The binder, a 63-residue helical miniprotein, covered a patch of β-strands and an adjoining loop on peroxynitrite isomerase from Actinomycetes. That surface mixed aromatic and aliphatic side chains with exposed backbone and charges of both signs. All structures and binding outcomes described here were computed, and none was measured in an assay.

Target sequence: MNIDIEVPEGLDPQLTALGWMVGSWEGTGNGTDHDGRDFEFEQRIQFWPGGGPYMYYLAQAFELDADGKPGAMLDMETGFWRPRPDASLEVTLTNSGGWTEVLVGKIQITRIDLRSDAVMRTESASVEHSAGQRLYGKVEGDLMYALDRATTQHELRPHMWARLKRV

Starting binder sequence: LSDRDYSPEMDELLDELEDIVENNPKYANKAQWLQYLVAMAYEPELEELAEEIREFLKKVKAD

Predicted complex (target, then binder):
Amino acid sequence: MNIDIEVPEGLDPQLTALGWMVGSWEGTGNGTDHDGRDFEFEQRIQFWPGGGPYMYYLAQAFELDADGKPGAMLDMETGFWRPRPDASLEVTLTNSGGWTEVLVGKIQITRIDLRSDAVMRTESASVEHSAGQRLYGKVEGDLMYALDRATTQHELRPHMWARLKRV
Amino acid sequence: LSDRDYSPEMDELLDELEDIVENNPKYANKAQWLQYLVAMAYEPELEELAEEIREFLKKVKAD
């Protein structure tokens, strides 16, 4: 699961604001799916600089069963986080559920706010995902986030939230 | 965000949320989601979050 990538010496200057995110993170979270079912998951998130003003992003979530053991993969998504000189942020990602999403937002120290600019789905997408809103933060050294999701059937509402420790 | 002291009122609300997370399965997820929002909140957002938490607690106590 881990990608063995040689990290370039020194970060691109435009990545300085996101430098704290670089590396691997692991932890657990909770969520509610589009039909109201609550679930618990284990997640791994990786960020790796690529040598330019972007970093690679991979997130893998596994639903936990009643005994707290990882079961089926809930989803995975991958893409690029692209900070800009004015502290704005662009994210391009693709989710295993069958959609691609462009998010835009801002970086304020270690708080990151993102919202969907565009979503495209295949006909067989697992959910009619139409929009997202994400809050990321560094809380006592941990990576924490709260993700809202809208579908064609409901407005934005809490979908997944997690707290991950650096590994 | 940052390590900061919360107001005594917010500390009290956070204590009540923790009790729900530990002891009230019906509302535990929503209580936890509110804890996450507070943890990541900017100072100006804390007042609105406190009111949202108070409304949530009233609903829980009325149930």

In the starting model, the binder's second helix lay across the strands, from the target's Trp161 at one end to its Arg111 at the other. The following loop and the third helix also met Arg111, while the binder's N-terminal loop lay beside the target's Glu140. Each candidate was made from the running best and compared with it.

The first candidate carried W33E. The binder's Trp33, in the second helix, had packed against the target's Pro158 and Trp161. For this binder, W33E was predicted to hinder binding severely, and the starting design remained the running best. No reliable pose emerged. Glutamate probably gave up useful packing while bringing a negative charge close to the target's Asp148.

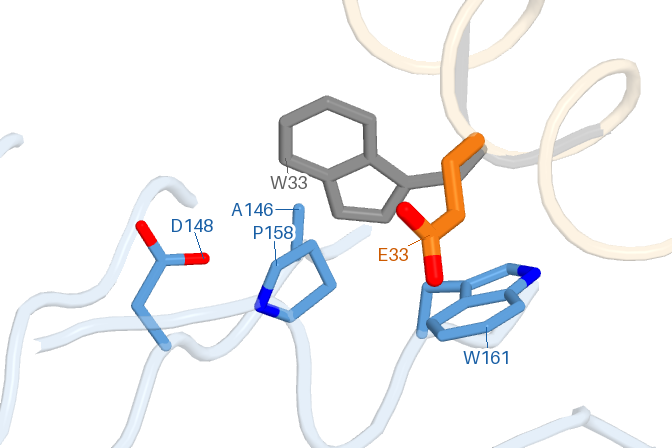
W33E laid onto the earlier pose, with the old side chain in gray, the new one in orange and the target's Ala146, Asp148, Pro158 and Trp161 in blue. The close-ups each come from a single predicted structure, whose polar contacts are dashed; the discussion ignores those that don't recur across predictions.

Next came L37I, also in the second helix, where Leu37 had only grazed the target's Leu135 and Ala146. For binding to the target, the mutation was computed to be beneficial, and this candidate became the running best. Ile37 grazed the same residues, so the contacts did not explain the gain.

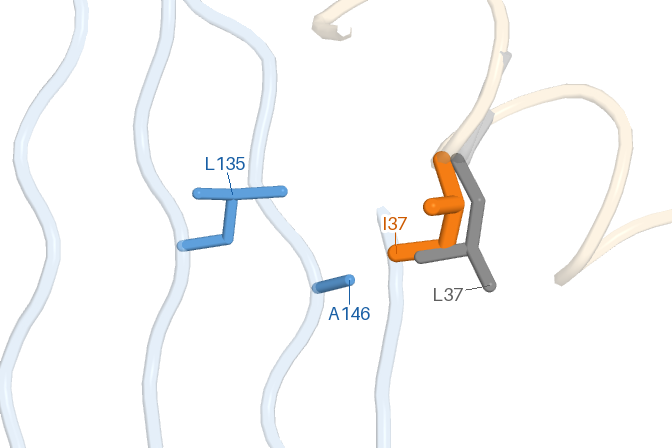
L37I beside the target's Leu135 and Ala146.

L1Q, Y36V and M40Y were then introduced together. The binder's N-terminal Leu1 had brushed the target's Val139 and Glu140. In the second helix, Tyr36 had rested on the target's Met144, Trp161 and Ala162. Met40 had packed against Leu135, Tyr136, Gly137, Met144 and Tyr145, with its backbone hydrogen-bonded to Arg111. Modelled in complex with the target, the variant was seemingly a far weaker binder, and it was dropped. Its placement was uncertain. Shrinking one well-packed side chain while enlarging another may have spoiled the fit of the helix, but no single mutation could be blamed.

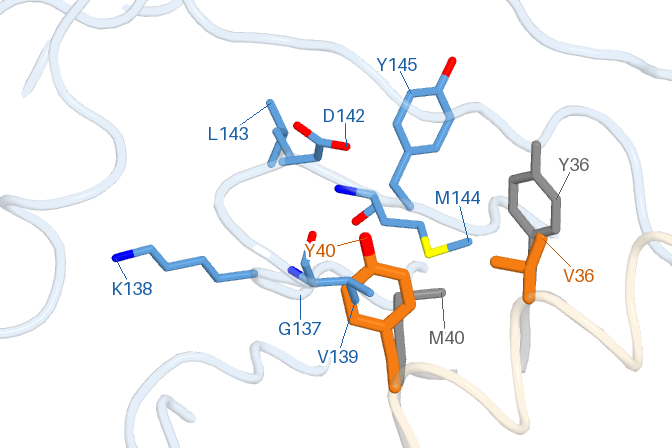
M40Y and Y36V laid onto the earlier pose, near the target's Gly137, Val139, Met144 and Tyr145.

E45L changed the third helix, where Glu45 had formed a salt bridge with the target's Arg111. Its predicted effect on binding was strongly unfavorable, and the running best kept Glu45. The candidate could not be placed on the target with confidence. Leucine cannot pair with an arginine's charge, which suggested that the salt bridge had helped to anchor this end of the binder.

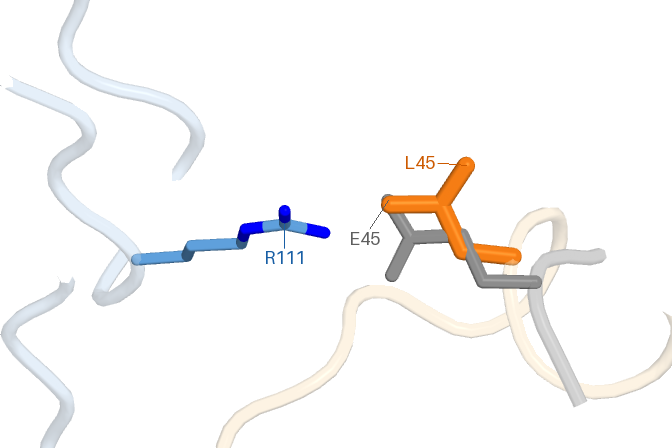
E45L next to the target's Arg111.

N29Q lengthened an amide side chain in the second helix. In the running best, Asn29 had hydrogen-bonded to the target's Thr32, Asp38 and the backbone of Gly31, and had packed on Trp161. The prediction flagged N29Q as a possible affinity loss, and it was not kept. Gln29 retained the bond to Gly31 and lay against the target's Asn30, Asp38 and Trp161, but the bonds to Thr32 and Asp38 were gone. The extra methylene probably moved the amide out of register without adding enough packing to compensate.

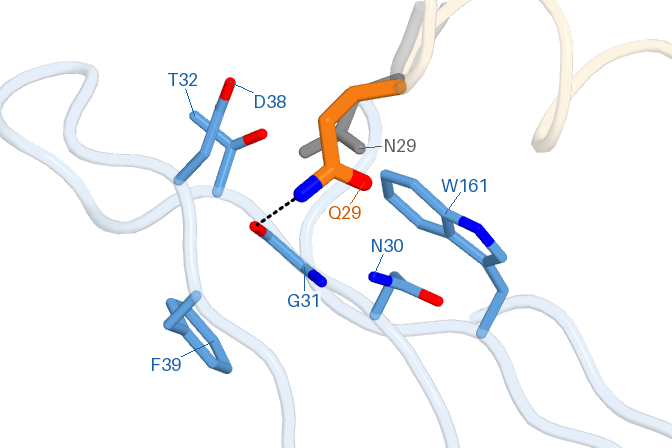
N29Q among the target's Asn30, Gly31, Thr32, Asp38 and Trp161.

M40Q altered the methionine that had lain across the target's Leu135 to Gly137, Met144 and Tyr145. For this binder, the mutation was expected to hinder binding greatly, and it was discarded. The modelling settled on no dependable complex. Glutamine has about the reach of methionine, so the likely problem was polarity: an amide is costly to strip of water and press against a largely nonpolar patch.

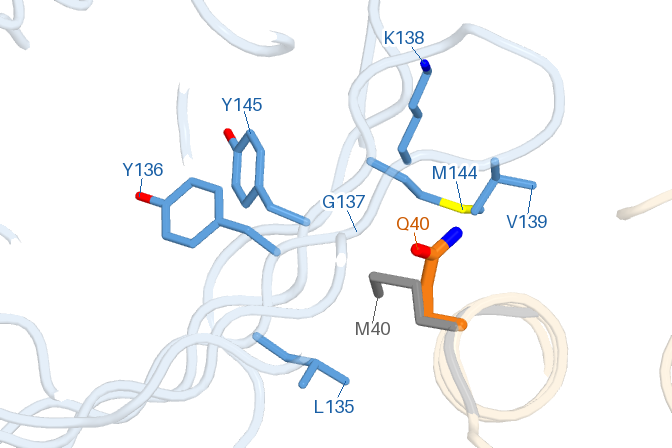
M40Q laid onto the earlier pose, by the target's Leu135, Tyr136, Gly137, Met144 and Tyr145.

Another candidate combined Q32E, A39M and E45V. In the second helix, Gln32 had hydrogen-bonded to and packed on the target's Trp161, and Ala39 had sat against Met144. Glu45 had paired with Arg111. For binding to the target, the combination was computed to be highly detrimental, and the running best was unchanged. No convincing pose was found. Losing the salt bridge might have been enough, as with E45L, although the new charge at position 32 or the bulk at position 39 could have contributed.

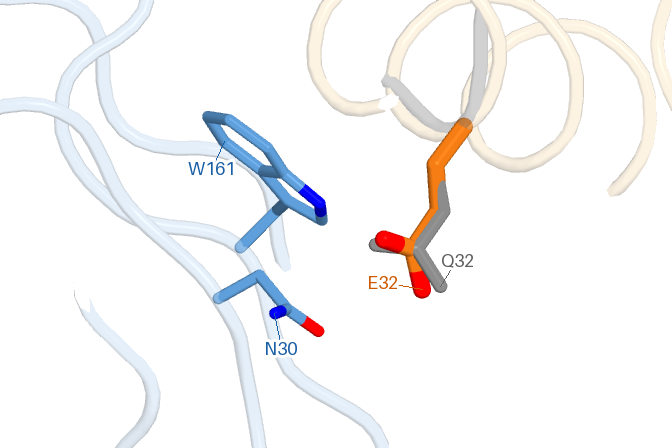
Q32E laid onto the earlier pose, near the target's Asn30 and Trp161.

N29L, W33V and Y36W together reworked one face of the second helix. Asn29 had bonded to the target's Gly31, Thr32 and Asp38. Trp33 had packed on Pro158 and Trp161 and, in the running best, hydrogen-bonded to Asp148. Tyr36 had lain on Met144, Trp161 and Ala162. In the modelled complex, this variant was seemingly no different as a binder, and it was not carried forward.

The pose shifted, however. Leu29 touched the target's Gly29 and Trp161, Val33 touched only Trp161, and Trp36 spread over Leu135 to Gly137, Val139, Met144 and Tyr145. The binder's Gln32 left Trp161 for a hydrogen bond with Arg163, its Lys30 and Ile37 packed on Trp161 and Leu135 respectively, and its Asp3 moved away from the like charge of Glu140. The new arrangement apparently offset the lost contacts, though the share of each mutation was unknown.

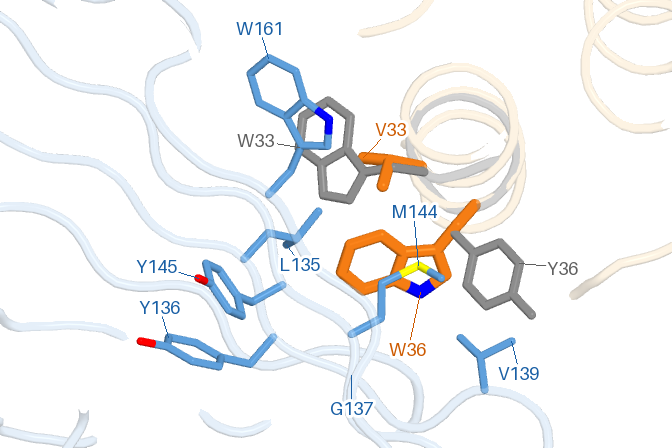
Y36W and W33V, with the old binder laid onto the new pose, against the target's Leu135, Gly137, Val139, Met144, Tyr145 and Trp161.

Y36F, Y42L and E45W followed as a set. Tyr36 had packed around the target's Met144 and Trp161, and Glu45 had paired with Arg111. Tyr42, in the loop after the second helix, had rested on the target's Gln108 and Arg111 and hydrogen-bonded to the Gln108 backbone. The predicted effect on binding was very unfavorable, and the set was rejected. The binder had no well-defined position on the target. Removal of Glu45 was again a plausible cause, but it could not be separated from the two tyrosine replacements.

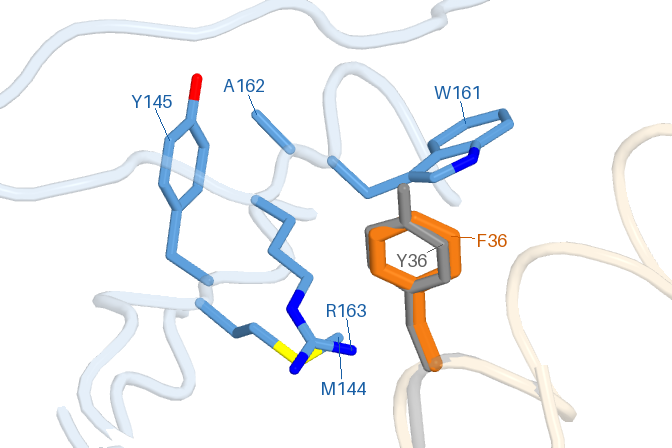
Y36F near the target's Met144, Trp161, Ala162 and Arg163.

W33R replaced the tryptophan that had packed on the target's Pro158 and Trp161 and hydrogen-bonded to Asp148. The calculation flagged a possible affinity gain, and W33R joined L37I in the running best. Arg33 kept the packing on Pro158 and Trp161 and formed a salt bridge with Asp148. Elsewhere, the binder's Ala39 gained contact with Val139, while its Gln32 stopped packing on Trp161. Arginine probably suited the site because its long chain could lie along the rings while its tip met the carboxylate. That reading also fitted the result for the oppositely charged glutamate.

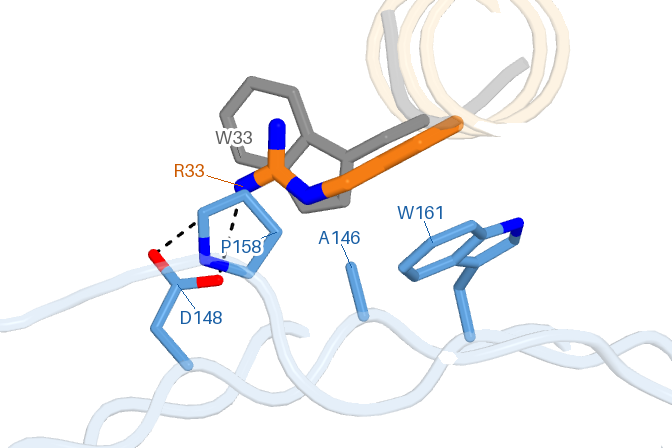
W33R with the target's Asp148, Pro158 and Trp161.

The next candidate carried L1F, Q32D and Y42F. By this stage Leu1 packed on the target's Met144 and made a backbone hydrogen bond to Arg163. Gln32 bonded to Trp161, and Tyr42 lay on Gln108 and Arg111 with a bond to the Gln108 backbone. For this binder, the combination was predicted to help binding, and all three mutations entered the running best. Phe1 kept the leucine's contacts, and Asp32 hydrogen-bonded to the target's Asn30 as well as Trp161. Phe42 preserved the packing but lost the hydrogen bond, and the binder's Ser2 gained one to Glu140. The added polar contacts may have helped, but no mutation was tested alone to earn the credit.

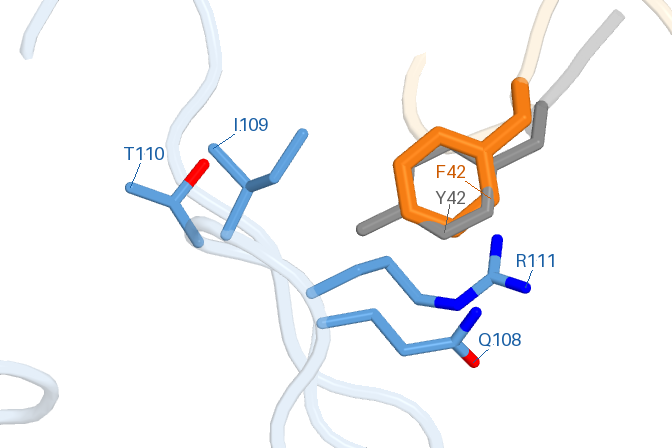
Y42F beside the target's Gln108 and Arg111.

M40I put a β-branched side chain in place of Met40, which still packed on the target's Leu135 to Gly137, Met144 and Tyr145 and bonded through its backbone to Arg111. For binding to the target, M40I was computed to be detrimental, and Met40 stayed. Ile40 reached Leu135, Met144 and Tyr145, but lost Tyr136, Gly137 and the bond to Arg111. Although nonpolar, isoleucine was probably too short and stiff to cover the same area.

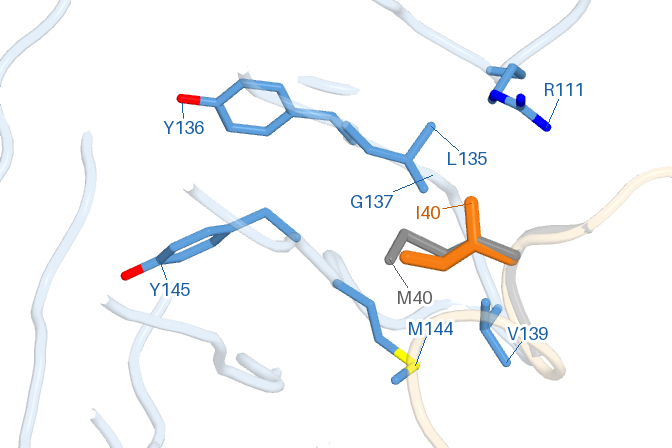
M40I with the target's Arg111, Leu135, Tyr136, Gly137, Met144 and Tyr145.

M40Y was then made on its own, replacing the methionine over the target's Gly137 and its neighbours. Modelled with the target, the variant appeared to be a much weaker binder and was set aside. It yielded no trustworthy pose. A rigid ring with a polar tip presumably could not settle where the slender methionine had. This mutation might therefore have sufficed to account for the earlier result with L1Q and Y36V.

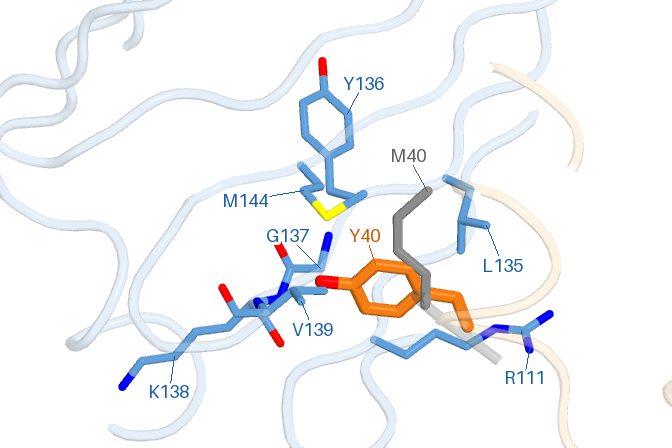
M40Y near the target's Leu135, Tyr136, Gly137 and Met144.

N29F replaced the asparagine that now bonded to the target's Asp38 and Gly31 backbone and packed on Trp161. Its predicted effect on binding was neutral, so the running best retained Asn29. Phe29 made no hydrogen bonds but packed against the target's Asn30, Gly31, Asp38, Phe39 and Trp161. The broad ring seemed to repay the lost polar contacts in a way that glutamine had not.

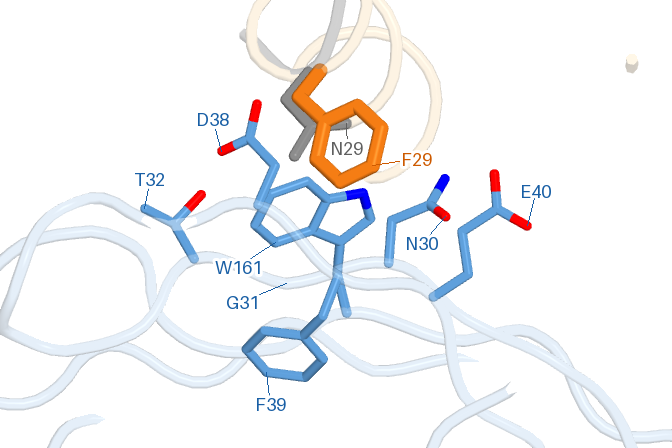
N29F among the target's Asn30, Gly31, Asp38, Phe39 and Trp161.

F42E placed an acid in the loop where Phe42 had rested on the target's Gln108 and Arg111. The prediction marked it as probably making no difference to affinity, and it was not adopted. Glu42 touched only Gln108 and formed no salt bridge with Arg111. The binder also lost the bond from Asn29 to Gly31 and the one from the Met40 backbone to Arg111. Neither these bonds nor the ring appeared essential in this setting.

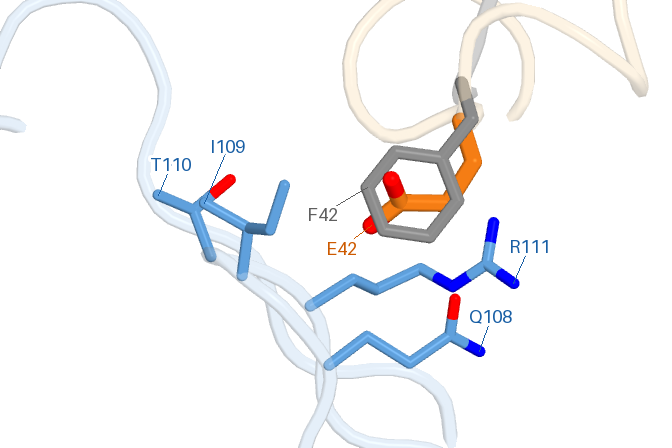
F42E beside the target's Gln108 and Arg111.

M40V shortened the side chain that had spanned the target's Leu135 to Gly137, Met144 and Tyr145. For this binder, the mutation was predicted to hinder binding sharply, and it was dropped. Val40 kept the backbone bond to Arg111 but packed only on Leu135 and Gly137. Since it fared worse than isoleucine, which had lost that bond, side-chain coverage probably mattered more than the bond did.

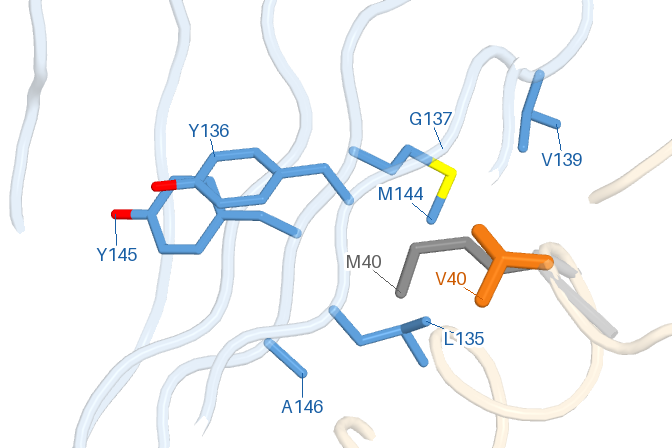
M40V by the target's Leu135, Gly137, Met144 and Tyr145.

M40A cut the same methionine, with its packing from the target's Leu135 across to Tyr145, back to a methyl group. For binding to the target, this was computed to be severely detrimental, and the running best stood. The modelling could not locate the binder reliably. Alanine most likely left the nonpolar patch largely uncovered.

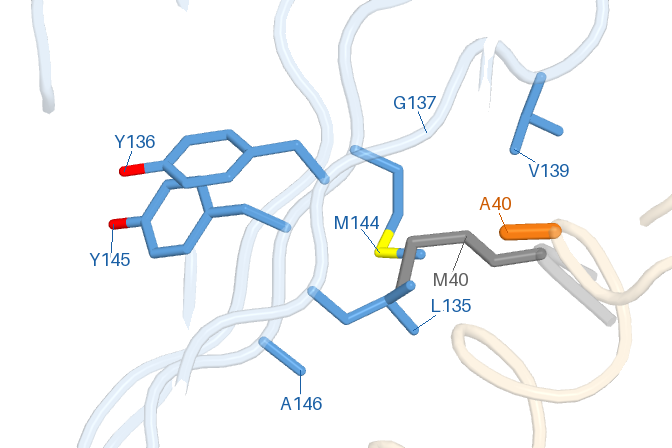
M40A near the target's Leu135, Tyr136, Gly137, Met144 and Tyr145.

The best design overall carried L1F, Q32D, W33R, L37I and Y42F. It was predicted to bind far better than the starting design, and its interface was modelled with confidence.

Final binder sequence: FSDRDYSPEMDELLDELEDIVENNPKYANKADRLQYIVAMAFEPELEELAEEIREFLKKVKAD

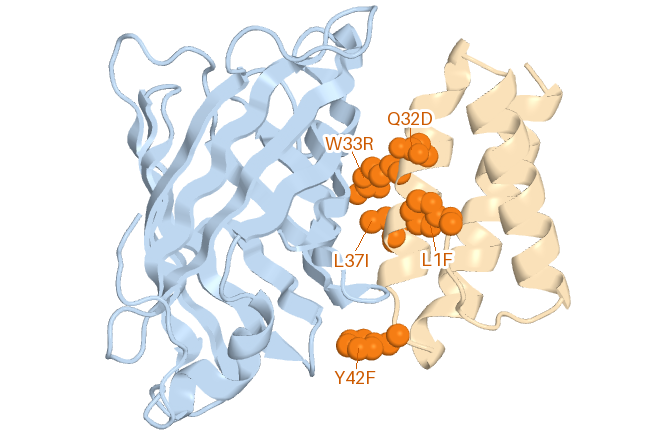
The whole final complex, with the target in pale blue, the binder in pale orange and the side chains that differed from the start as orange spheres.

The predictions favored, above all, a long, flexible, nonpolar side chain at binder position 40, covering the target's Leu135 to Gly137, Met144 and Tyr145. Methionine outperformed every replacement tried, whether polar, aromatic, branched or small. They also favored complementary charges on either side of it: Glu45 against the target's Arg111, and Arg33 against its Asp148 while packing on Pro158 and Trp161. Tyr36 lay between the target's Met144 and Trp161, and only another large aromatic was tolerated there, though the position was never changed alone.

The remaining positions offered more latitude. Asparagine or phenylalanine served at position 29, phenylalanine or glutamate at position 42, and isoleucine was preferred to leucine at position 37 for no evident reason. Phe1 and Asp32 were supported only as part of a group with Phe42. The changes to avoid, on these predictions, were replacing Met40, removing the acid at position 45, putting an acid at position 33 and lengthening Asn29 to glutamine.